Substitutions in a minibinder against a bacterial nucleotidyltransferase domain

The target is a nucleotidyltransferase domain-containing protein from bacteria.

Target sequence: MPTALEMKPEEWRKFKPGRKVATRAAQSKYLKKRRAKGLELAKKASLLLRQRYGAKRVVLFGSLARTKTFSSWSDIDLAAWGIAPDKFFSAVAAVTGLSPDFRIDLVEPDTCREAMKDSIQKHGIEI

Starting binder sequence: MRARAFRRFIRDDDPSSEEALRILKRLRRYMGPRDIRELLDVFLEYFPDARDNPEARRLYRELV

Co-folded model of the target and the binder:
């Protein structure tokens, strides 16, 4: 047991026959679970934004909204309408504090960069 | 404007300098450099010791 724990990560690959197929299947299953967890957290953030910060509309966009671009490091990107300007930074702080597992970004859709406005419009999912 | 709202956030929510800087770094992804520069100036007004913070200095340079 101590000897196996001293092995370098690359040596671990040598001990797992069929690792390529099993690793791909395990990674796919992991990403599906992580995406589902991210979606649930996005819904929790949306409820928080509507209940405490006056958001009237919340849209999920970015890689979490687009299955093919989602990875284990993908952010949760939210756009929200209706939050008063003097509450916006408090709302940002609140959603970023919801989970250590995901980076959650909050955007003002009327004032963000044009490329981001396009992503929200083309790929956004209302939540 | 945004500077006024950020002052109110700092005053009312009383964040640490680390929390406030982290928020600025996240907002950099979608706000223009002039907007972030203005907020960073407000940040340094409330947290003058952060002028020596390497992350705050780097953010300032990226906005020039």
């Amino acid at each position: 047991m101590p000897t196996a724990l001293e092995m370098k990560p690359e040596e671990w690959r040598k001990f797992k026959p069929g690792r390529k197929v099993a690793t791909r299947a395990a990674q796919s299953k992991y990403l599906k679970k992580r995406r589902a967890k991210g979606l649930e957290l996005a819904k929790k953030a949306s409820l928080l934004l509507r209940q405490r910060y006056g958001a009237k509309r919340v849209v999920l966009f970015g890689s979490l909204a687009r299955t093919k671009t989602f990875s284990s490091w993908s952010d949760i990107d939210l756009a929200a309408w209706g939050i008063a300007p003097d509450k916006f930074f408090s709302a940002v702080a609140a959603v970023t504090g919801l989970s250590p597992d995901f980076r959650i970004d909050l955007v003002e859709p009327d004032t963000c960069r044009e490329a981001m406005k396009d992503s929200i419009q083309k790929h956004g999912i209302e939540i | 404007m945004r500077a006024r709202a950020f002052r109110r956030f700092i005053r009312d929510d009383d964040p640490s300098s680390e929390e406030a800087l982290r928020i600025l770094k996240r907002l950099r992804r979608y706000m223009g450099p002039r907007d972030i520069r203005e907020l960073l100036d407000v940040f340094l007004e409330y947290f003058p010791d952060a002028r020596d913070n390497p992350e705050a200095r780097r953010l300032y340079r990226e906005l020039v």

Every structure and binding effect described here was predicted by computation, and none was measured.

Introduced into the starting binder, R8K produced a predicted gain in binding and became the baseline. In the binder's first helix, R8 had packed against the target's D86 and formed a salt bridge with it. Lysine kept the packing but not the bridge. Binder R2 also stopped packing on target T111, and binder M31 lost a backbone hydrogen bond to target R113. These losses do not explain the gain, but they suggest the bridge to D86 was dispensable.

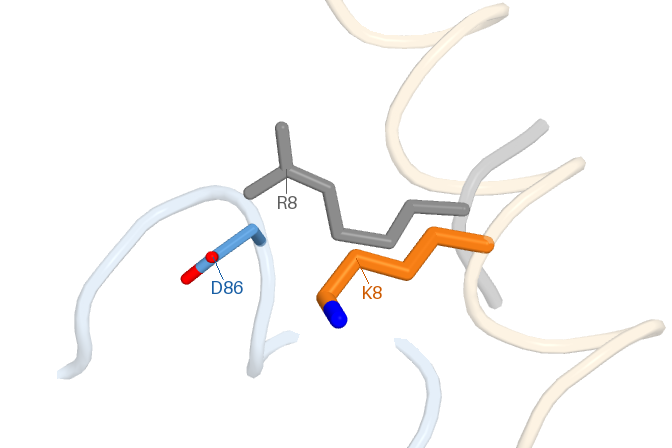
R8K beside target D86, with the old side chain in gray, the new one in orange and target residues in blue. Dashes in these pictures mark polar contacts in a single prediction; the text follows the consensus of the predictions, so the two can differ.

R26Y was predicted to fall far below the baseline. From the binder's second helix, R26 had formed salt bridges with the target's D75 and D105, while lying against the like-charged R103. The tyrosine design could not be placed on the target with confidence. Since tyrosine is neutral, a reasonable inference is that pairing with the aspartates was worth more than relief from the neighboring positive charge.

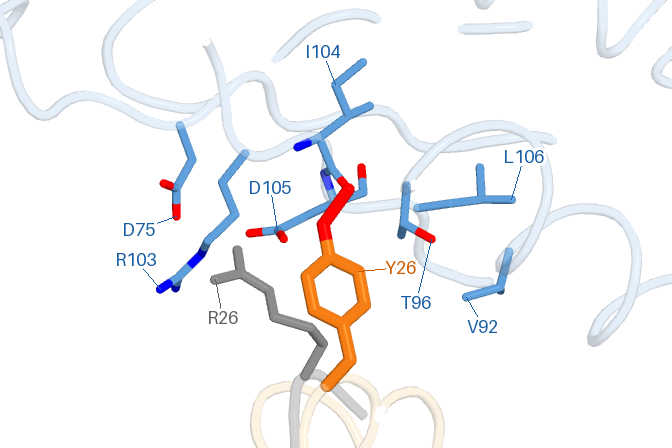
R26Y near target D75, R103 and D105.

Relative to the baseline, a design with E19F and L27F was expected to bind worse. Both positions lie in the second helix, where E19 had made no steady target contact and L27 had packed on the target's F88 and F89. No reliable binding arrangement emerged. A rigid ring may fit less well than leucine against those phenylalanines, but the effect of E19F could not be separated out.

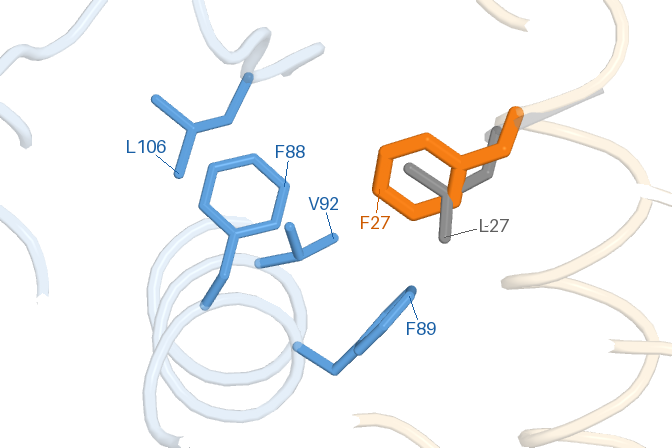
L27F near target F88, F89, V92 and L106.

Where D13N was made, predicted affinity slipped. D13, in the first helix, had hydrogen-bonded to the target's S90, and asparagine did so too. The contacts therefore leave the loss unexplained, although a charged carboxylate generally accepts a stronger hydrogen bond than a neutral amide.

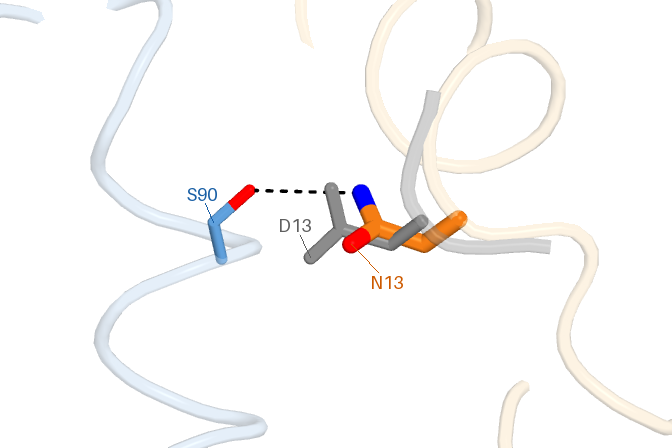
D13N beside target S90.

Introduced together, F9Q and D13F produced a large loss in predicted binding. In the first helix, F9 had covered the target's F89, S90 and A93, with D13 bonding to S90 one turn along. The model was too uncertain to show new contacts. The pair put a polar amide on a mostly nonpolar patch and a nonpolar ring beside a hydroxyl, and either mismatch could have been costly.

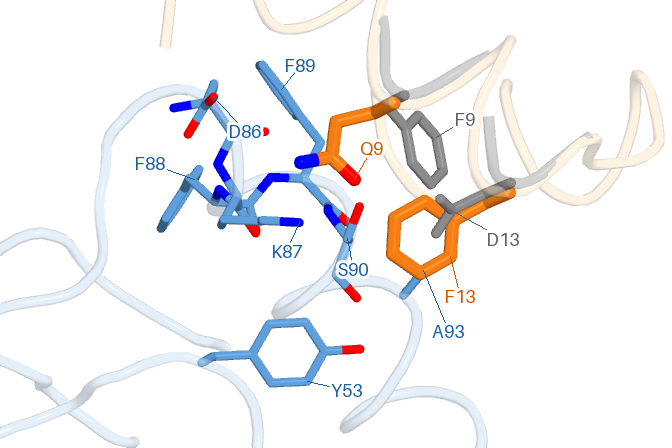
F9Q and D13F, laid onto the earlier design's pose, near target F89, S90 and A93.

The design with F9M and Y30F was placed below the baseline by the predictions. Besides exchanging the F9 ring for a flexible chain, it removed the hydroxyl of Y30, a second-helix residue that had hydrogen-bonded to the target's D105 and packed on D105, V107 and M116. Its position on the target was uncertain, and this design alone could not show which change was responsible.

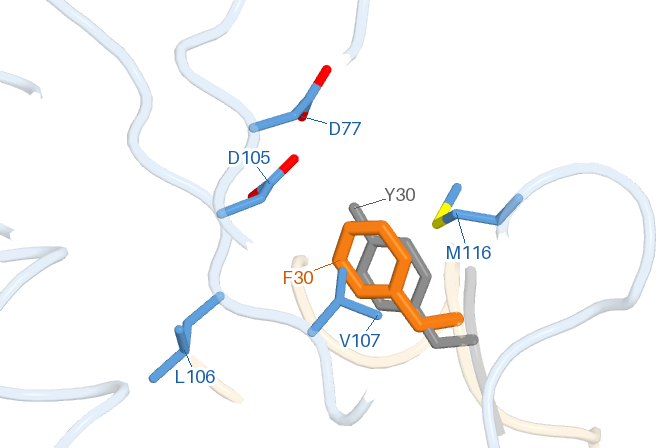
Y30F near target D105, V107 and M116.

Relative to the baseline, Y30F with G32E was predicted to bind better, and both were carried forward. F30 gave up the hydrogen bond to the target's D105 but kept the packing, reached F61 as well, and made a backbone-to-backbone hydrogen bond with R113. In the following loop, G32 had had no steady contact, whereas E32 just grazed R113. Binder R28 and M31 gained backbone hydrogen bonds to R113, and binder R29 gained a salt bridge with target D77.

Phenylalanine plausibly suits the nonpolar surface of F61, V107 and M116, and glutamate complements the charge of R113, but neither can take sole credit. The result does cast suspicion on F9M in the previous design.

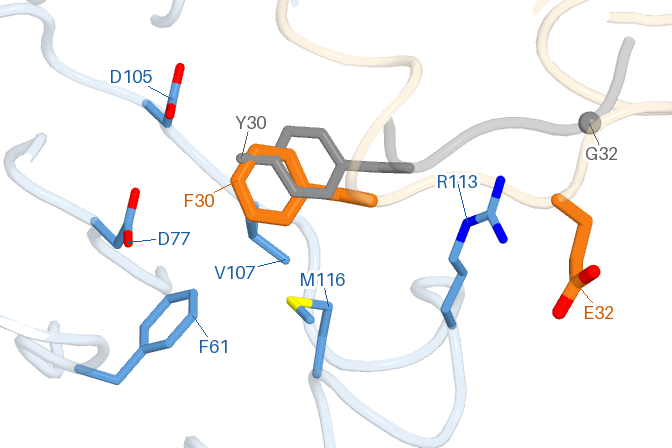
Y30F and G32E near target F61, D105, V107, R113 and M116.

Where R26L and R29I were combined, predicted affinity fell sharply. L26 packed on the target's T96 and R103, removing a close approach of like charges. However, R29, a turn further along the second helix, had formed salt bridges with the target's D75, D77 and D105, and I29 offered only a backbone hydrogen bond to R113. Binder R28 and M31 lost their own bonds to R113. Leaving the acidic cluster without a positive partner probably outweighed the added packing.

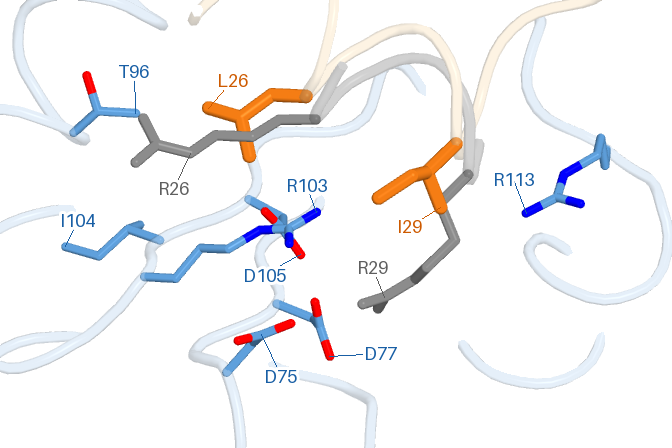
R26L and R29I near target D75, D77, T96, R103, D105 and R113.

Introduced into the baseline, R2W and L27F produced a predicted loss in binding. At the start of the first helix, R2 had packed on the target's T111, and tryptophan spread over P85, F88, F89, E108 and T111. F27 touched the same target F88 and F89 as leucine had, and binder I23 gained packing on F89. A broader interface was thus not a better one, and the contacts do not say why. L27F had now appeared in two losing designs, though never alone.

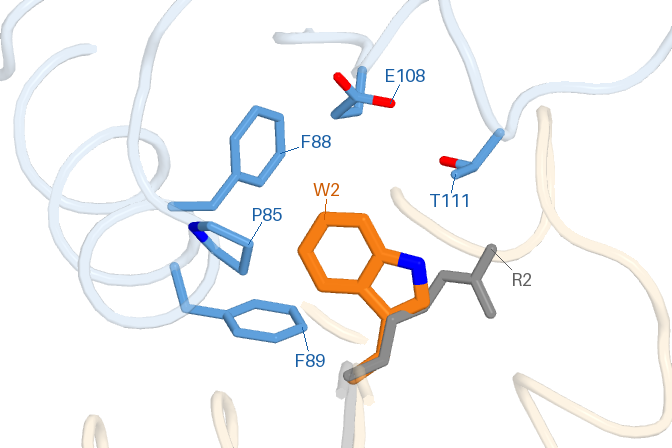
R2W near target P85, F88, F89, E108 and T111.

A5R with P33W came out below the baseline in predicted binding. A5, in the first helix, had packed on the target's F89; arginine kept that contact and added packing on P85 and a salt bridge with D86. In the third helix, P33 had brushed target R113, while tryptophan found no steady partner. The contacts give no clear cause. Burying a long charged side chain may have carried a cost, as may losing a proline suited to the start of a helix.

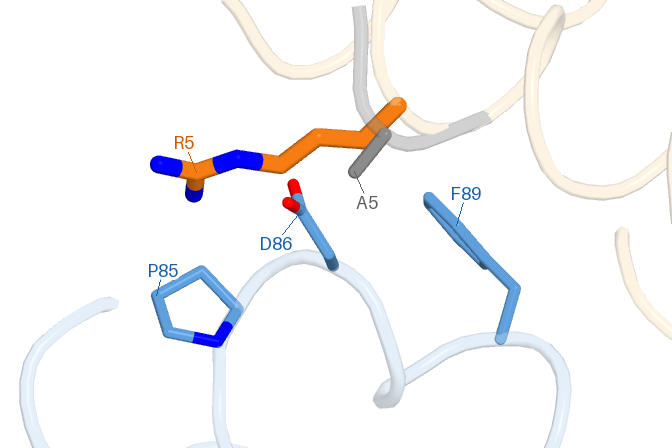
A5R near target P85, D86 and F89.

Relative to the baseline, I10L with I23M was expected to bind better, and this design became the new baseline. Position 10, in the first helix, had no steady target contact before or after. In the second helix, I23 had packed on the target's V92 and A93, and methionine extended that packing to F89. Binder K8 meanwhile stopped packing on target D86. The longer, unbranched methionine may settle more easily onto this nonpolar surface, though L10 could have helped through the binder's own fold.

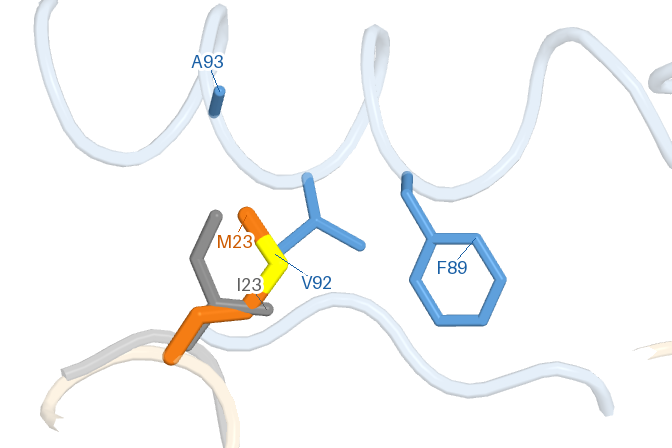
I23M near target F89, V92 and A93.

Where R26Y and R29Y were made together, modelled affinity dropped steeply. In this baseline both arginines formed salt bridges with the target's D105, and R29 also with D75. R26 additionally lay against R103 and hydrogen-bonded to the backbone of I104. Y26 packed on D105 and bonded to the backbone of L106, while Y29 made a backbone hydrogen bond to R113. Hydrogen bonds apparently could not stand in for charge pairing, consistent with both earlier designs that replaced R26.

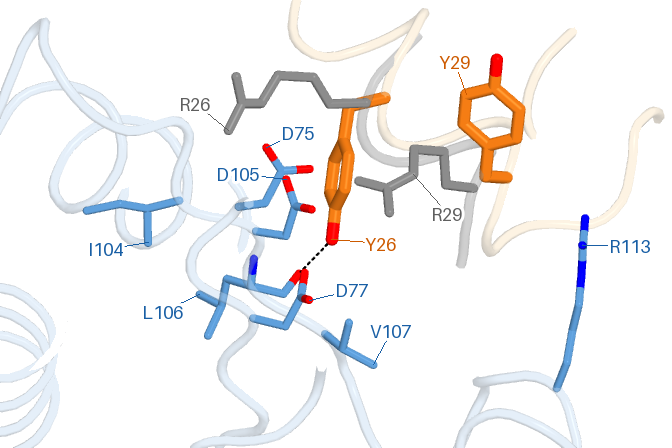
R26Y and R29Y near target D75, I104, D105, L106 and R113.

Introduced into the baseline, F9W and L27M lowered predicted binding. Although larger than phenylalanine, W9 packed only on the target's F89 and S90, losing A93. M27 kept the target's F88 and F89 and added V92. Elsewhere, binder K8 regained target D86 and binder R26 packed on target T96. Position 9 may need a particular shape more than it needs bulk, but L27M could share the blame.

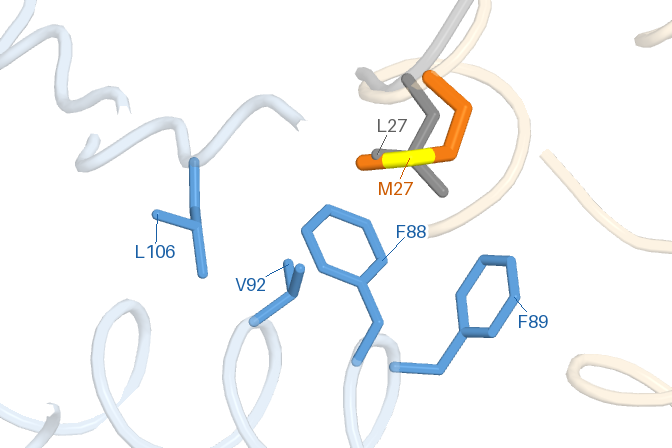
L27M near target F88, F89, V92 and L106.

M23F with M31F was predicted to rank far below the baseline. F23 touched the same target residues as methionine, namely F89, V92 and A93. In the loop, F31 kept the backbone hydrogen bond to target R113 and added packing on F88. Binder M1 and R26 gained packing on target P85 and T96, respectively, but binder D13 lost its hydrogen bond to target S90. The rigid rings may have shifted the binder's seating, though the contacts hardly account for so large a loss.

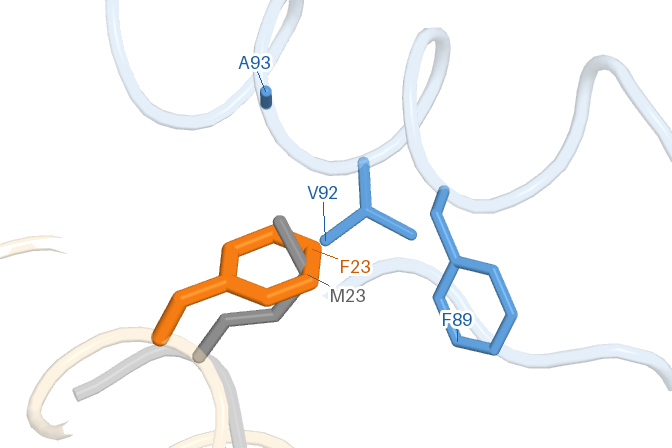
M23F near target F89, V92 and A93.

Relative to the baseline, M1S with R28A was predicted to bind better, and both substitutions were kept. The binder's first residue had no steady target contact in either form. In the second helix, R28 had bonded to the target's R113 through the backbone, which alanine did equally. Elsewhere, binder R2 gained packing on target F89, R26 a salt bridge with target D75, and F30 renewed packing on target F61. Any benefit was probably indirect, perhaps because alanine favors a helix and removes a positive charge from the vicinity of R113.

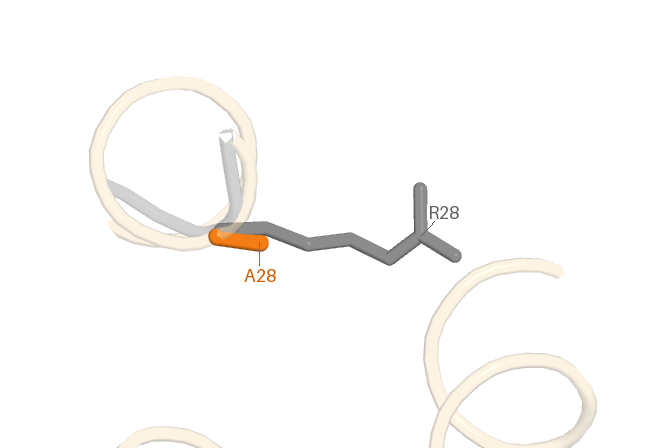
R28A, with no target residue close enough to be drawn.

Where F6G and L39V were made, expected affinity fell a long way. F6 in the first helix and L39 in the third had both packed on the target's F89, and the smaller replacements yielded no dependable model of the complex. Together they likely stripped away part of the enclosure around that ring. Glycine also tends to destabilize helices, so the fold itself may have suffered.

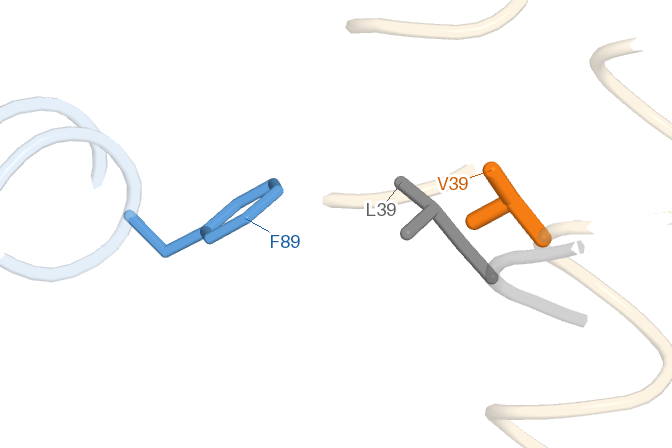
L39V, laid onto the earlier design's pose, beside target F89.

Introduced alone, F9V produced a large predicted loss in binding. Valine still touched the target's F89 but no longer reached S90 or A93, and binder D13 lost its hydrogen bond to S90. This isolated a cost of replacing F9. Since designs with glutamine, methionine and tryptophan there also lost, the phenyl ring seems to supply the size and shape needed to span this patch.

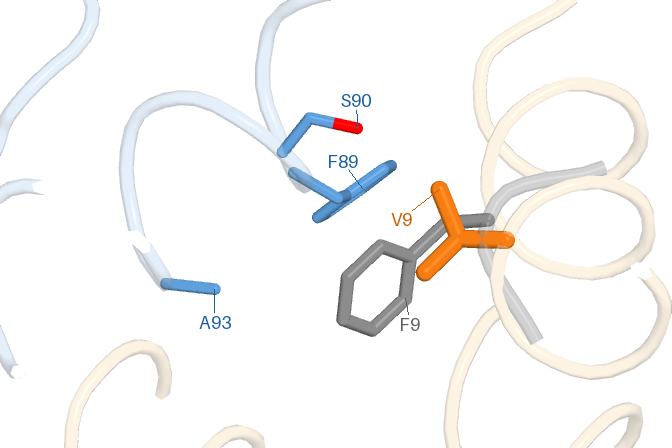
F9V near target F89, S90 and A93.

The best design overall carried R8K, Y30F, G32E, I10L, I23M, M1S and R28A. It was predicted to bind far better than the starting binder, with a confidently modelled interface.

Final binder sequence: SRARAFRKFLRDDDPSSEEALRMLKRLARFMEPRDIRELLDVFLEYFPDARDNPEARRLYRELV

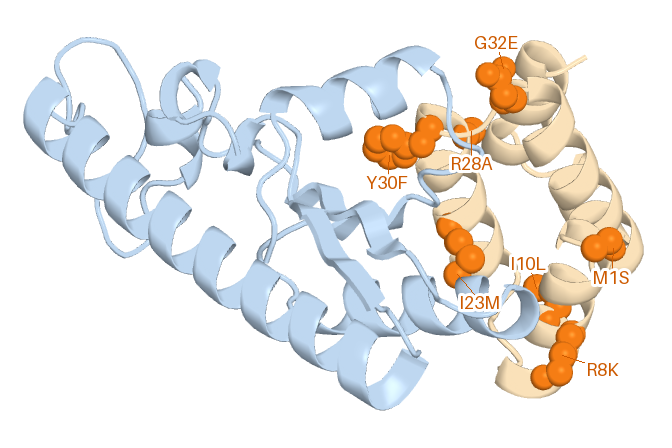
The final complex, with the target in pale blue, the binder in pale orange and the side chains that differ from the start as orange spheres.

The predictions favor a binder that encloses the target's F89 and covers its neighbors F88, V92 and A93 with well-fitted nonpolar side chains. Binder A5, F6, F9, M23, L27 and L39 did this, with the clearest evidence for phenylalanine at position 9. At the edges, aspartate at binder position 13 was preferred for target S90, and binder R2 paired with target E108 and T111.

They also favor arginines at binder positions 26 and 29, facing the target's D75 and D105. Beside them, the best design placed F30 on target F61, V107 and M116, held target R113 through the backbone of binder residues 28, 30 and 31, and rested E32 against it.

The changes to avoid, on these predictions, are removing the charge at positions 26 and 29 and shrinking the side chains around target F89. Designs with new aromatic rings at binder positions 2, 23, 27 or 31 also fared worse, though each of those was tested only in a pair. For this target, fit and charge complementarity appeared to matter more than added contacts.